The target was an ArsR-family DNA-binding transcriptional regulator from Micrococcales, with the sequence: MLIIASRVDVMNRLGRAMSDPTRSRILLTLLEAPAHPAELAEALGLTRSNVSNHLACLRDCGIAVAIPEGRQTRYEIADPHLSRALTALVDTTLAVNEDAPCLDPACSVPGCCETGAGA

The site lay across a group of helices and an adjoining stretch of strand, and it mixed arginines with small polar and nonpolar side chains and a few acidic ones. The binder was a 94-residue minibinder that began as: ENTFEDKDGNIITADYEPFGSEYNNIIVEIFDIEMDGKEYFMAFFYDKKTDTLSLIEADDGLDMEYIFAKGLESQLEKYKDEPAVKALKKYFLN

All structures and all effects on binding described here were computed, and none was measured experimentally. Each round edited the best design so far, the incumbent, which was replaced only when a variant outperformed it. The starting design could not be placed reliably on the target.

Round 1 combined Tyr23Asn, in a binder loop, with Phe45Glu, in strand 4, and predicted binding was reduced. Two aromatic rings gave way to an amide and an acid. Neither design had a dependable binding mode, so no contact could account for the difference.

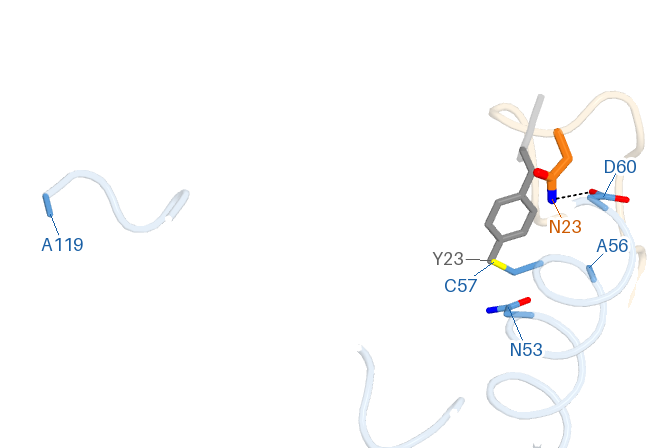
Tyr23Asn, with the old side chain in gray, the new one in orange, and target residues including Asn53, Cys57 and Asp60 in blue. The close-ups each come from a single predicted structure, whose polar contacts are dashed; some don't hold up in repeat predictions, and the text doesn't count them.

In round 2, Val28Thr in strand 3 and Asp60Thr in a binder loop were together computed to be unfavorable. The first added a hydroxyl with little change of shape, and the second removed a negative charge. The binder's position remained uncertain, leaving the cause unknown.

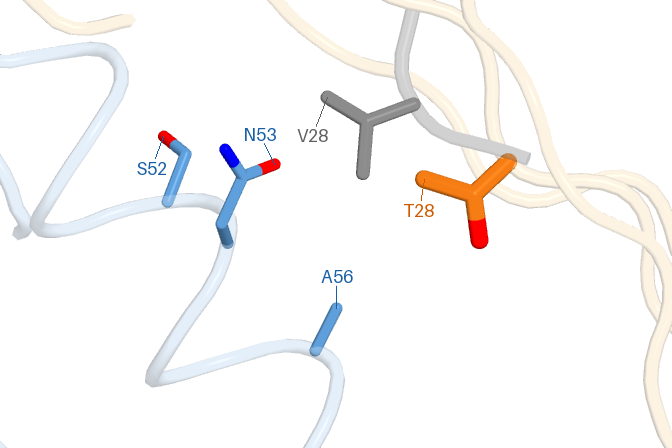
Val28Thr beside target Ser52, Asn53 and Ala56.

Round 3 tested Glu57Gln alone, in strand 5, and predicted binding was reduced. Neutralizing an acid might have weakened attraction to an arginine-rich surface, although there were no reliable contacts to support that inference.

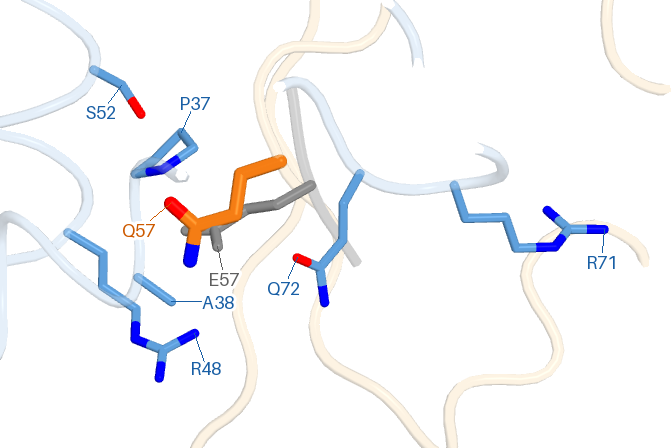
Glu57Gln with target Pro37, Arg48, Arg71 and Gln72.

Phe45Glu and Ile56Val, paired in round 4, reduced predicted binding. Both removed nonpolar surface, from strands 4 and 5 respectively, but without a well-defined complex neither could be tied to a lost interaction.

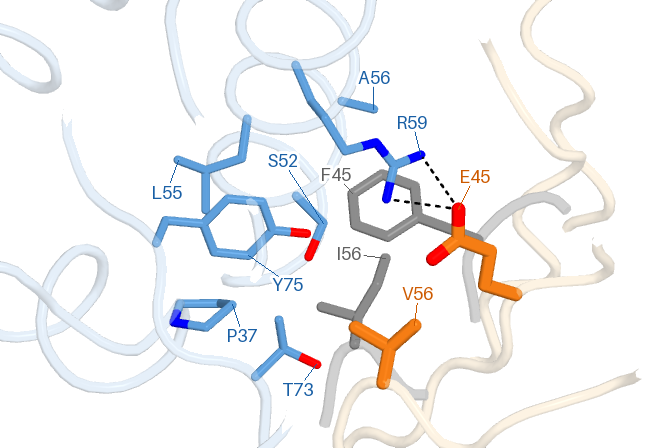
Ile56Val and Phe45Glu near target Pro37, Arg59, Thr73 and Tyr75.

Round 5 introduced Phe45Leu and the loop edit Gly61Ser, a combination computed to be unfavorable. Leucine kept binder position 45 hydrophobic, while serine would have restricted a flexible backbone. The placement was again too uncertain to interpret.

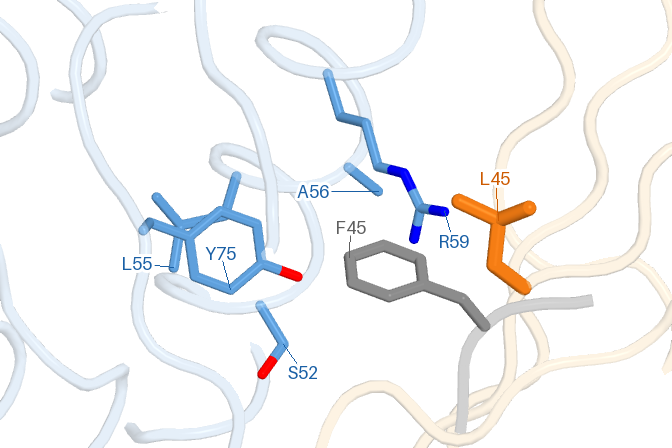
Phe45Leu with target Leu55, Ala56, Arg59 and Tyr75.

With Glu57Asn and the loop edit Leu62Gln in round 6, predicted binding was reduced. As in round 3, the binder lost its acid at position 57, though the second edit and the lack of a credible pose prevented attribution. The starting design remained the incumbent.

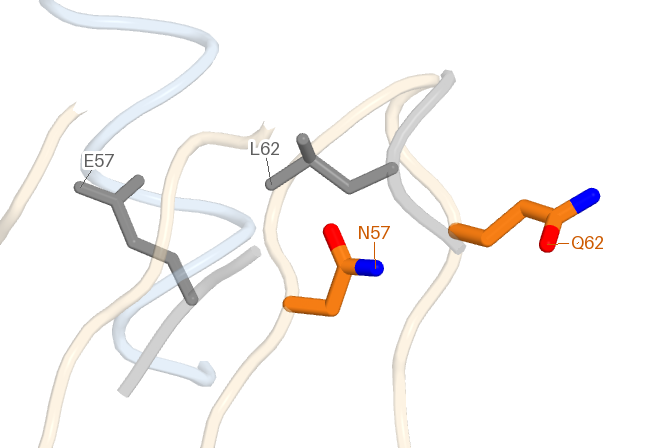
Glu57Asn and Leu62Gln, with the old binder superimposed on the new pose and no target residue near enough to draw.

Round 7 made the single edit Ile30Asn, in strand 3, and predicted binding was greatly improved. The binder now adopted a defined pose, in which its Asn30 rested against target Ser49 and hydrogen-bonded to target Asn53. An amide can donate and accept hydrogen bonds, so it probably suited this polar helical patch better than isoleucine, which would cover polar groups without satisfying them. Ile30Asn was carried forward.

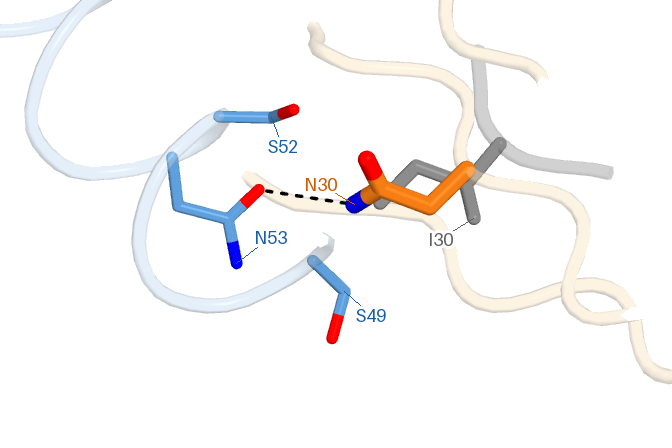
Ile30Asn beside target Ser49, Ser52 and Asn53.

In round 8, Ser54Thr in strand 5 was computed to be strongly unfavorable. The serine had only grazed target Arg59, yet the threonine variant could no longer be placed with confidence. That marginal contact did not explain so large an effect from an added methyl group.

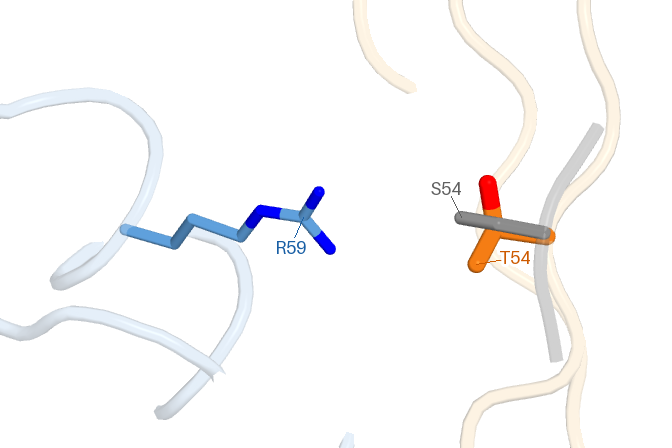
Ser54Thr next to target Arg59.

Round 9 joined Asn30Trp with Phe41Ile, in strand 4, and predicted binding was greatly reduced. In the incumbent, Asn30 supplied the hydrogen bond to target Asn53, and Phe41 lay against target Arg48 and Ser49. The variant had no dependable pose. A bulky indole may have crowded the polar patch, or isoleucine may have been a poor substitute for the flat ring.

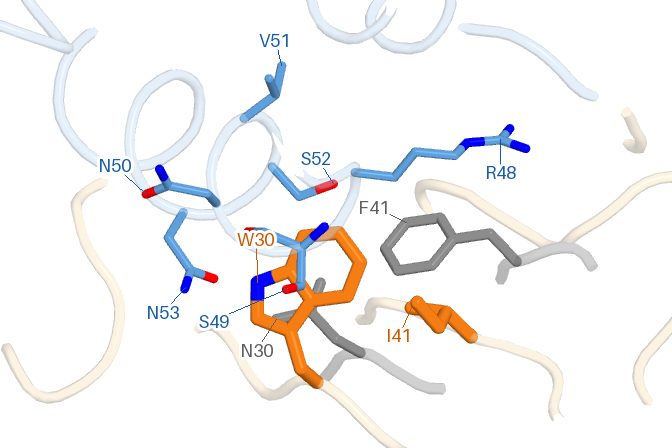
Asn30Trp and Phe41Ile, superimposed on the earlier pose, with target Arg48 through Asn53.

Tyr23Phe and Ile56Val were tested in round 10 and reduced predicted binding. Whereas the tyrosine had no persistent partner, binder Phe23 touched target Asn53, Ala56 and Cys57. At binder position 56, packing shifted from target Ser52 to Pro37, and the backbone-to-backbone hydrogen bond with target Thr73 disappeared, although another bond to that residue survived.

Elsewhere, binder Phe45 reached target Leu55 and the backbone of binder Leu62 bonded to target Arg71. However, that arginine lost its hydrogen bond with binder Ala58 and its salt bridge with binder Asp60, and binder Phe19 left target Cys57. These losses may have outweighed the gains.

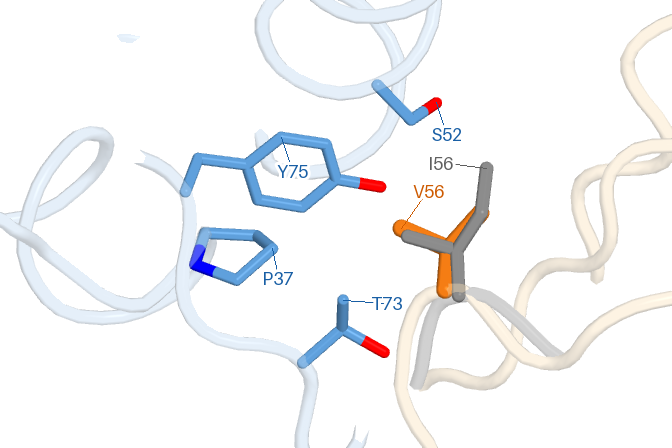
Ile56Val among target Pro37, Ser52, Thr73 and Tyr75.

For round 11, Phe19Leu in strand 2 was combined with Glu57Lys, and the pair was computed to be strongly unfavorable. Binder Phe19 had covered target Asn53 and Cys57, and binder Glu57 had formed a salt bridge with target Arg48. No reliable pose remained. Repulsion between lysine and arginine was a plausible cause, consistent with the other variants lacking this acid, but removal of the ring could also have contributed.

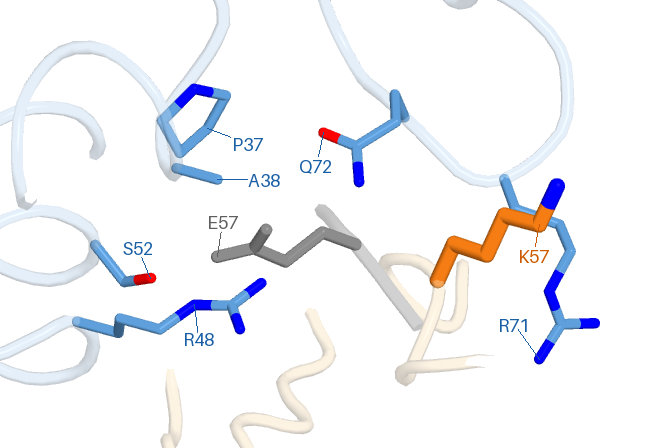
Glu57Lys, superimposed on the earlier pose, near target Pro37, Arg48, Arg71 and Gln72.

Round 12 paired Tyr23Phe with Phe45Asp, and predicted binding was improved. Binder position 23, previously without a steady contact, now nestled against target Arg13, Arg16, Asp60 and Cys61, and its backbone hydrogen-bonded to that aspartate. Binder position 45 exchanged packing against target Ala56 and Arg59 for a salt bridge with Arg59.

The neighboring loop residues also engaged: binder Ser21 met target Asp60, and binder Glu22 touched target Cys57 and paired with target Arg23. In exchange, binder Ile26, Val28 and Ala58 lost contacts with target Ala56, Ser52 and Arg71, respectively. A ring without a hydroxyl may have suited the aliphatic parts of the arginines, while the new acid complemented a positive charge, but the contributions were not separated. Both edits were retained.

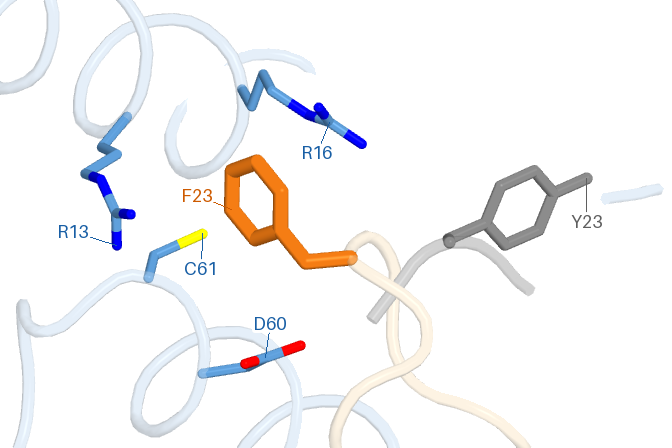
Tyr23Phe with target Arg13, Arg16, Asp60 and Cys61.

In round 13, Ser54Thr and Ile56Val together were computed to be favorable. Binder Thr54 brushed target Arg59, whereas the incumbent's serine had no lasting contact. Binder Val56 kept both backbone hydrogen bonds to target Thr73 and added packing against target Tyr75, perhaps letting strand 5 sit more snugly along the target strand. Each edit had appeared earlier in unfavorable variants, which suggested that their effects depended on each other or on the round 12 edits. Both entered the incumbent.

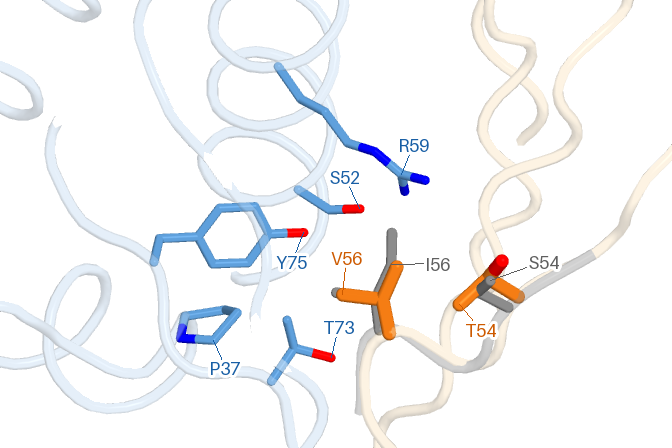
Ile56Val and Ser54Thr near target Pro37, Arg59, Thr73 and Tyr75.

Val28Tyr and Val56Phe, in round 14, greatly reduced predicted binding. Binder Val28 had made glancing contact with target Ser52, Asn53 and Ala56, while binder Val56 had held target Thr73 and Tyr75. The variant lacked a defined pose, possibly because one or both rings were too large for the space the valines had occupied.

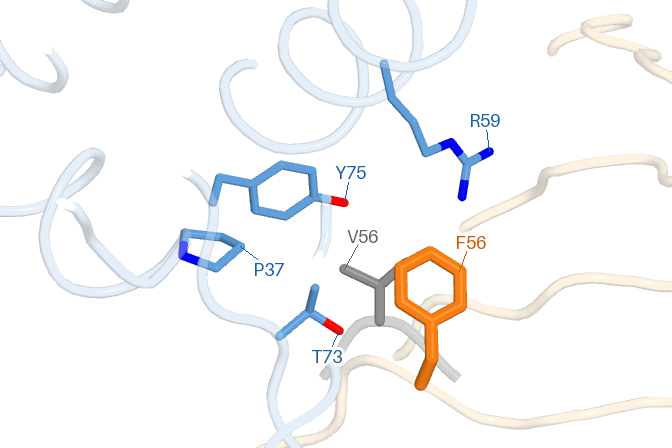
Val56Phe with target Pro37, Arg59, Thr73 and Tyr75.

Round 15 tested the loop edit Glu22Asp alone, which was computed to be strongly unfavorable. The aspartate kept the salt bridge to target Arg23 and the contact with target Cys57, and it no longer lay close to the like charge of target Asp20. At target Arg16, packing and a salt bridge replaced a backbone hydrogen bond.

Farther away, binder Leu55 gained a backbone hydrogen bond to target Thr73, but binder Val56 left target Tyr75 and binder Ala58 lost target Arg71 and Gln72. The shorter acid may have shifted the binder toward the helical arginines at the expense of the strand contacts.

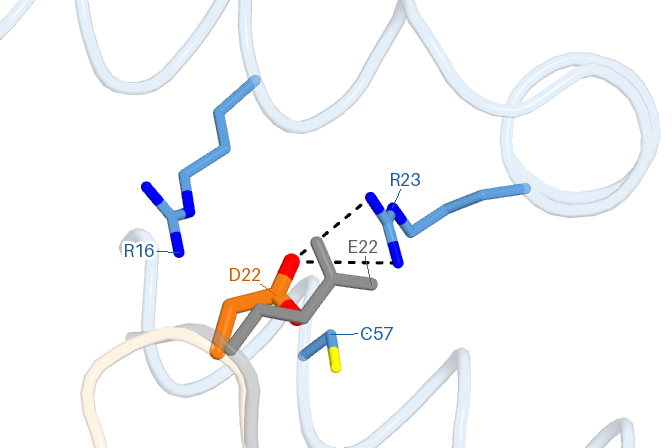
Glu22Asp beside target Arg16, Arg23 and Cys57.

With Asp32Gln in strand 3 and Asp45Glu in round 16, predicted binding was greatly reduced. Binder position 32, previously unengaged, gained a hydrogen bond to target Ser49. Binder Glu45 preserved the salt bridge to target Arg59, touched target Ala56 and hydrogen-bonded to target Tyr75. These added contacts did not explain the outcome.

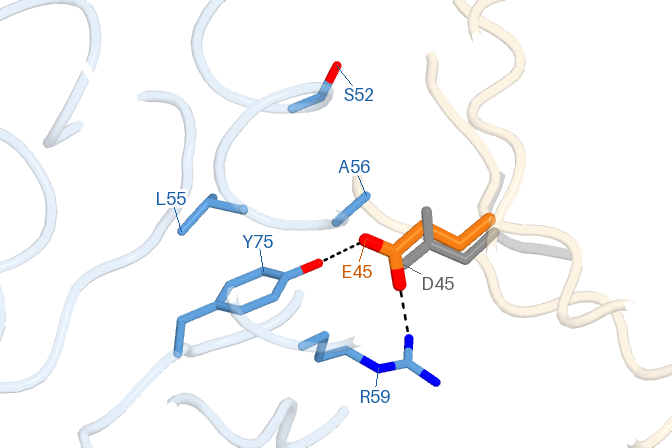
Asp45Glu with target Leu55, Ala56, Arg59 and Tyr75.

Round 17 combined the loop edit Ser21Gly with Ile26Met in strand 3, and the result was computed to be strongly unfavorable. Binder Ser21 had packed against and hydrogen-bonded to target Asp60, whereas glycine only skimmed target Cys57. Methionine still touched target Asp60 but lacked the isoleucine's backbone hydrogen bond to it and its contact with target Arg59. A looser hold on this part of the helix, perhaps with a more mobile loop, was a likely explanation.

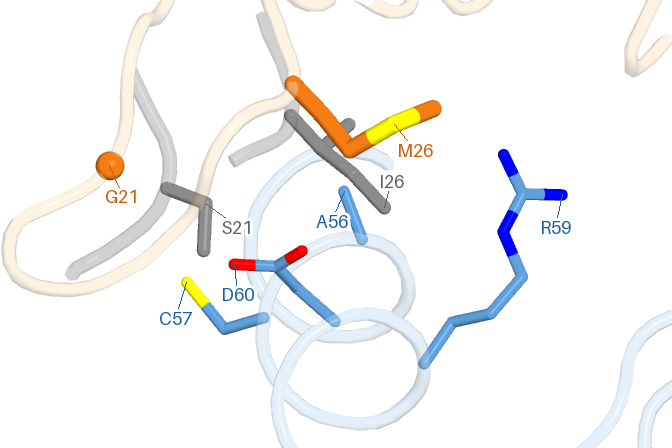
Ile26Met and Ser21Gly near target Ala56, Cys57, Arg59 and Asp60.

In round 18, Phe41Leu alone greatly reduced predicted binding. The ring had spanned target Arg48, Ser49 and Ser52, and without it the binder's placement became uncertain. Together with round 9, this suggested that the position needed a broad, flat face and that hydrophobicity alone was insufficient.

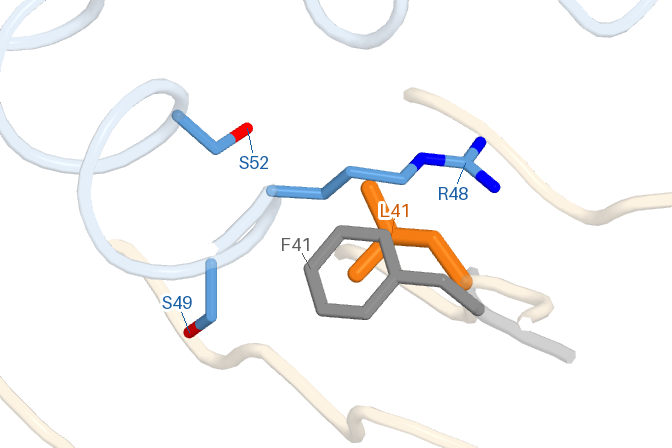
Phe41Leu beside target Arg48, Ser49 and Ser52.

Round 19 introduced Val28Ile and Asp45Glu, which were computed to be strongly unfavorable. The valine had lightly touched target Ser52, Asn53 and Ala56, and the aspartate had paired with target Arg59. Lengthening each by one carbon left no trustworthy pose, possibly because there was little room against the helix. Neither edit was tested alone.

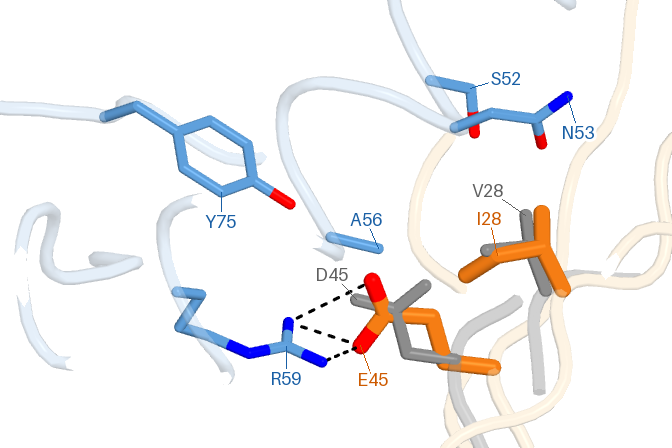
Asp45Glu and Val28Ile with target Ser52, Asn53, Ala56, Arg59 and Tyr75.

The best design overall was the incumbent from round 13, which carried Tyr23Phe, Ile30Asn, Phe45Asp, Ser54Thr and Ile56Val. Its interface was modelled with confidence, and its predicted binding was greatly improved over the start. Its sequence was: ENTFEDKDGNIITADYEPFGSEFNNIIVENFDIEMDGKEYFMAFDYDKKTDTLTLVEADDGLDMEYIFAKGLESQLEKYKDEPAVKALKKYFLN

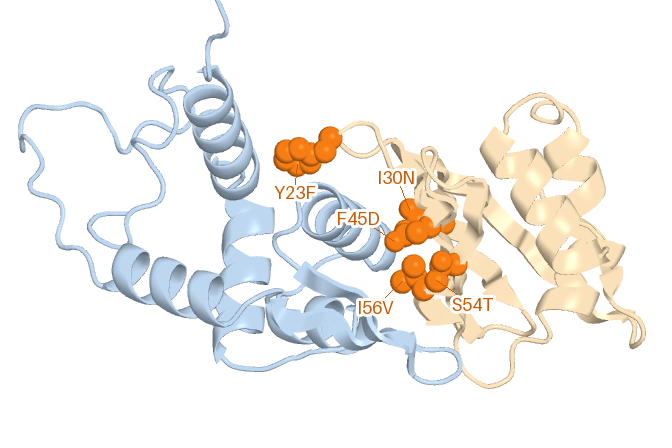
The whole final complex, with the target in pale blue, the binder in pale orange and side chains that differ from the start as orange spheres.

Against the target helices, the predictions favored a small hydrogen-bonding amide at binder position 30, facing target Ser49, Ser52 and Asn53, and an aromatic ring at binder position 41, against target Arg48. At binder position 22, near target Arg23, they preferred glutamate to aspartate. Single edits supported each of these choices. Paired edits pointed to binder Phe23 against target Arg13 and Arg16, a short acid at binder position 45 for target Arg59, and retention of binder Phe19, Ser21 and Ile26 around target Cys57 and Asp60.

Along the target strand, the predictions favored backbone pairing of binder residues 56 and 58 with target Thr73 and Arg71, with binder Glu57 reaching target Arg48. Binder Thr54 and Val56 were favorable only when introduced together, after Phe23 and Asp45. Predicted binding was reduced in every variant that removed the binder's acid at 57, enlarged its residue 28, placed an aromatic ring at 30 or 56, made 41 aliphatic or put glutamate at 45, although most of those variants carried a second edit.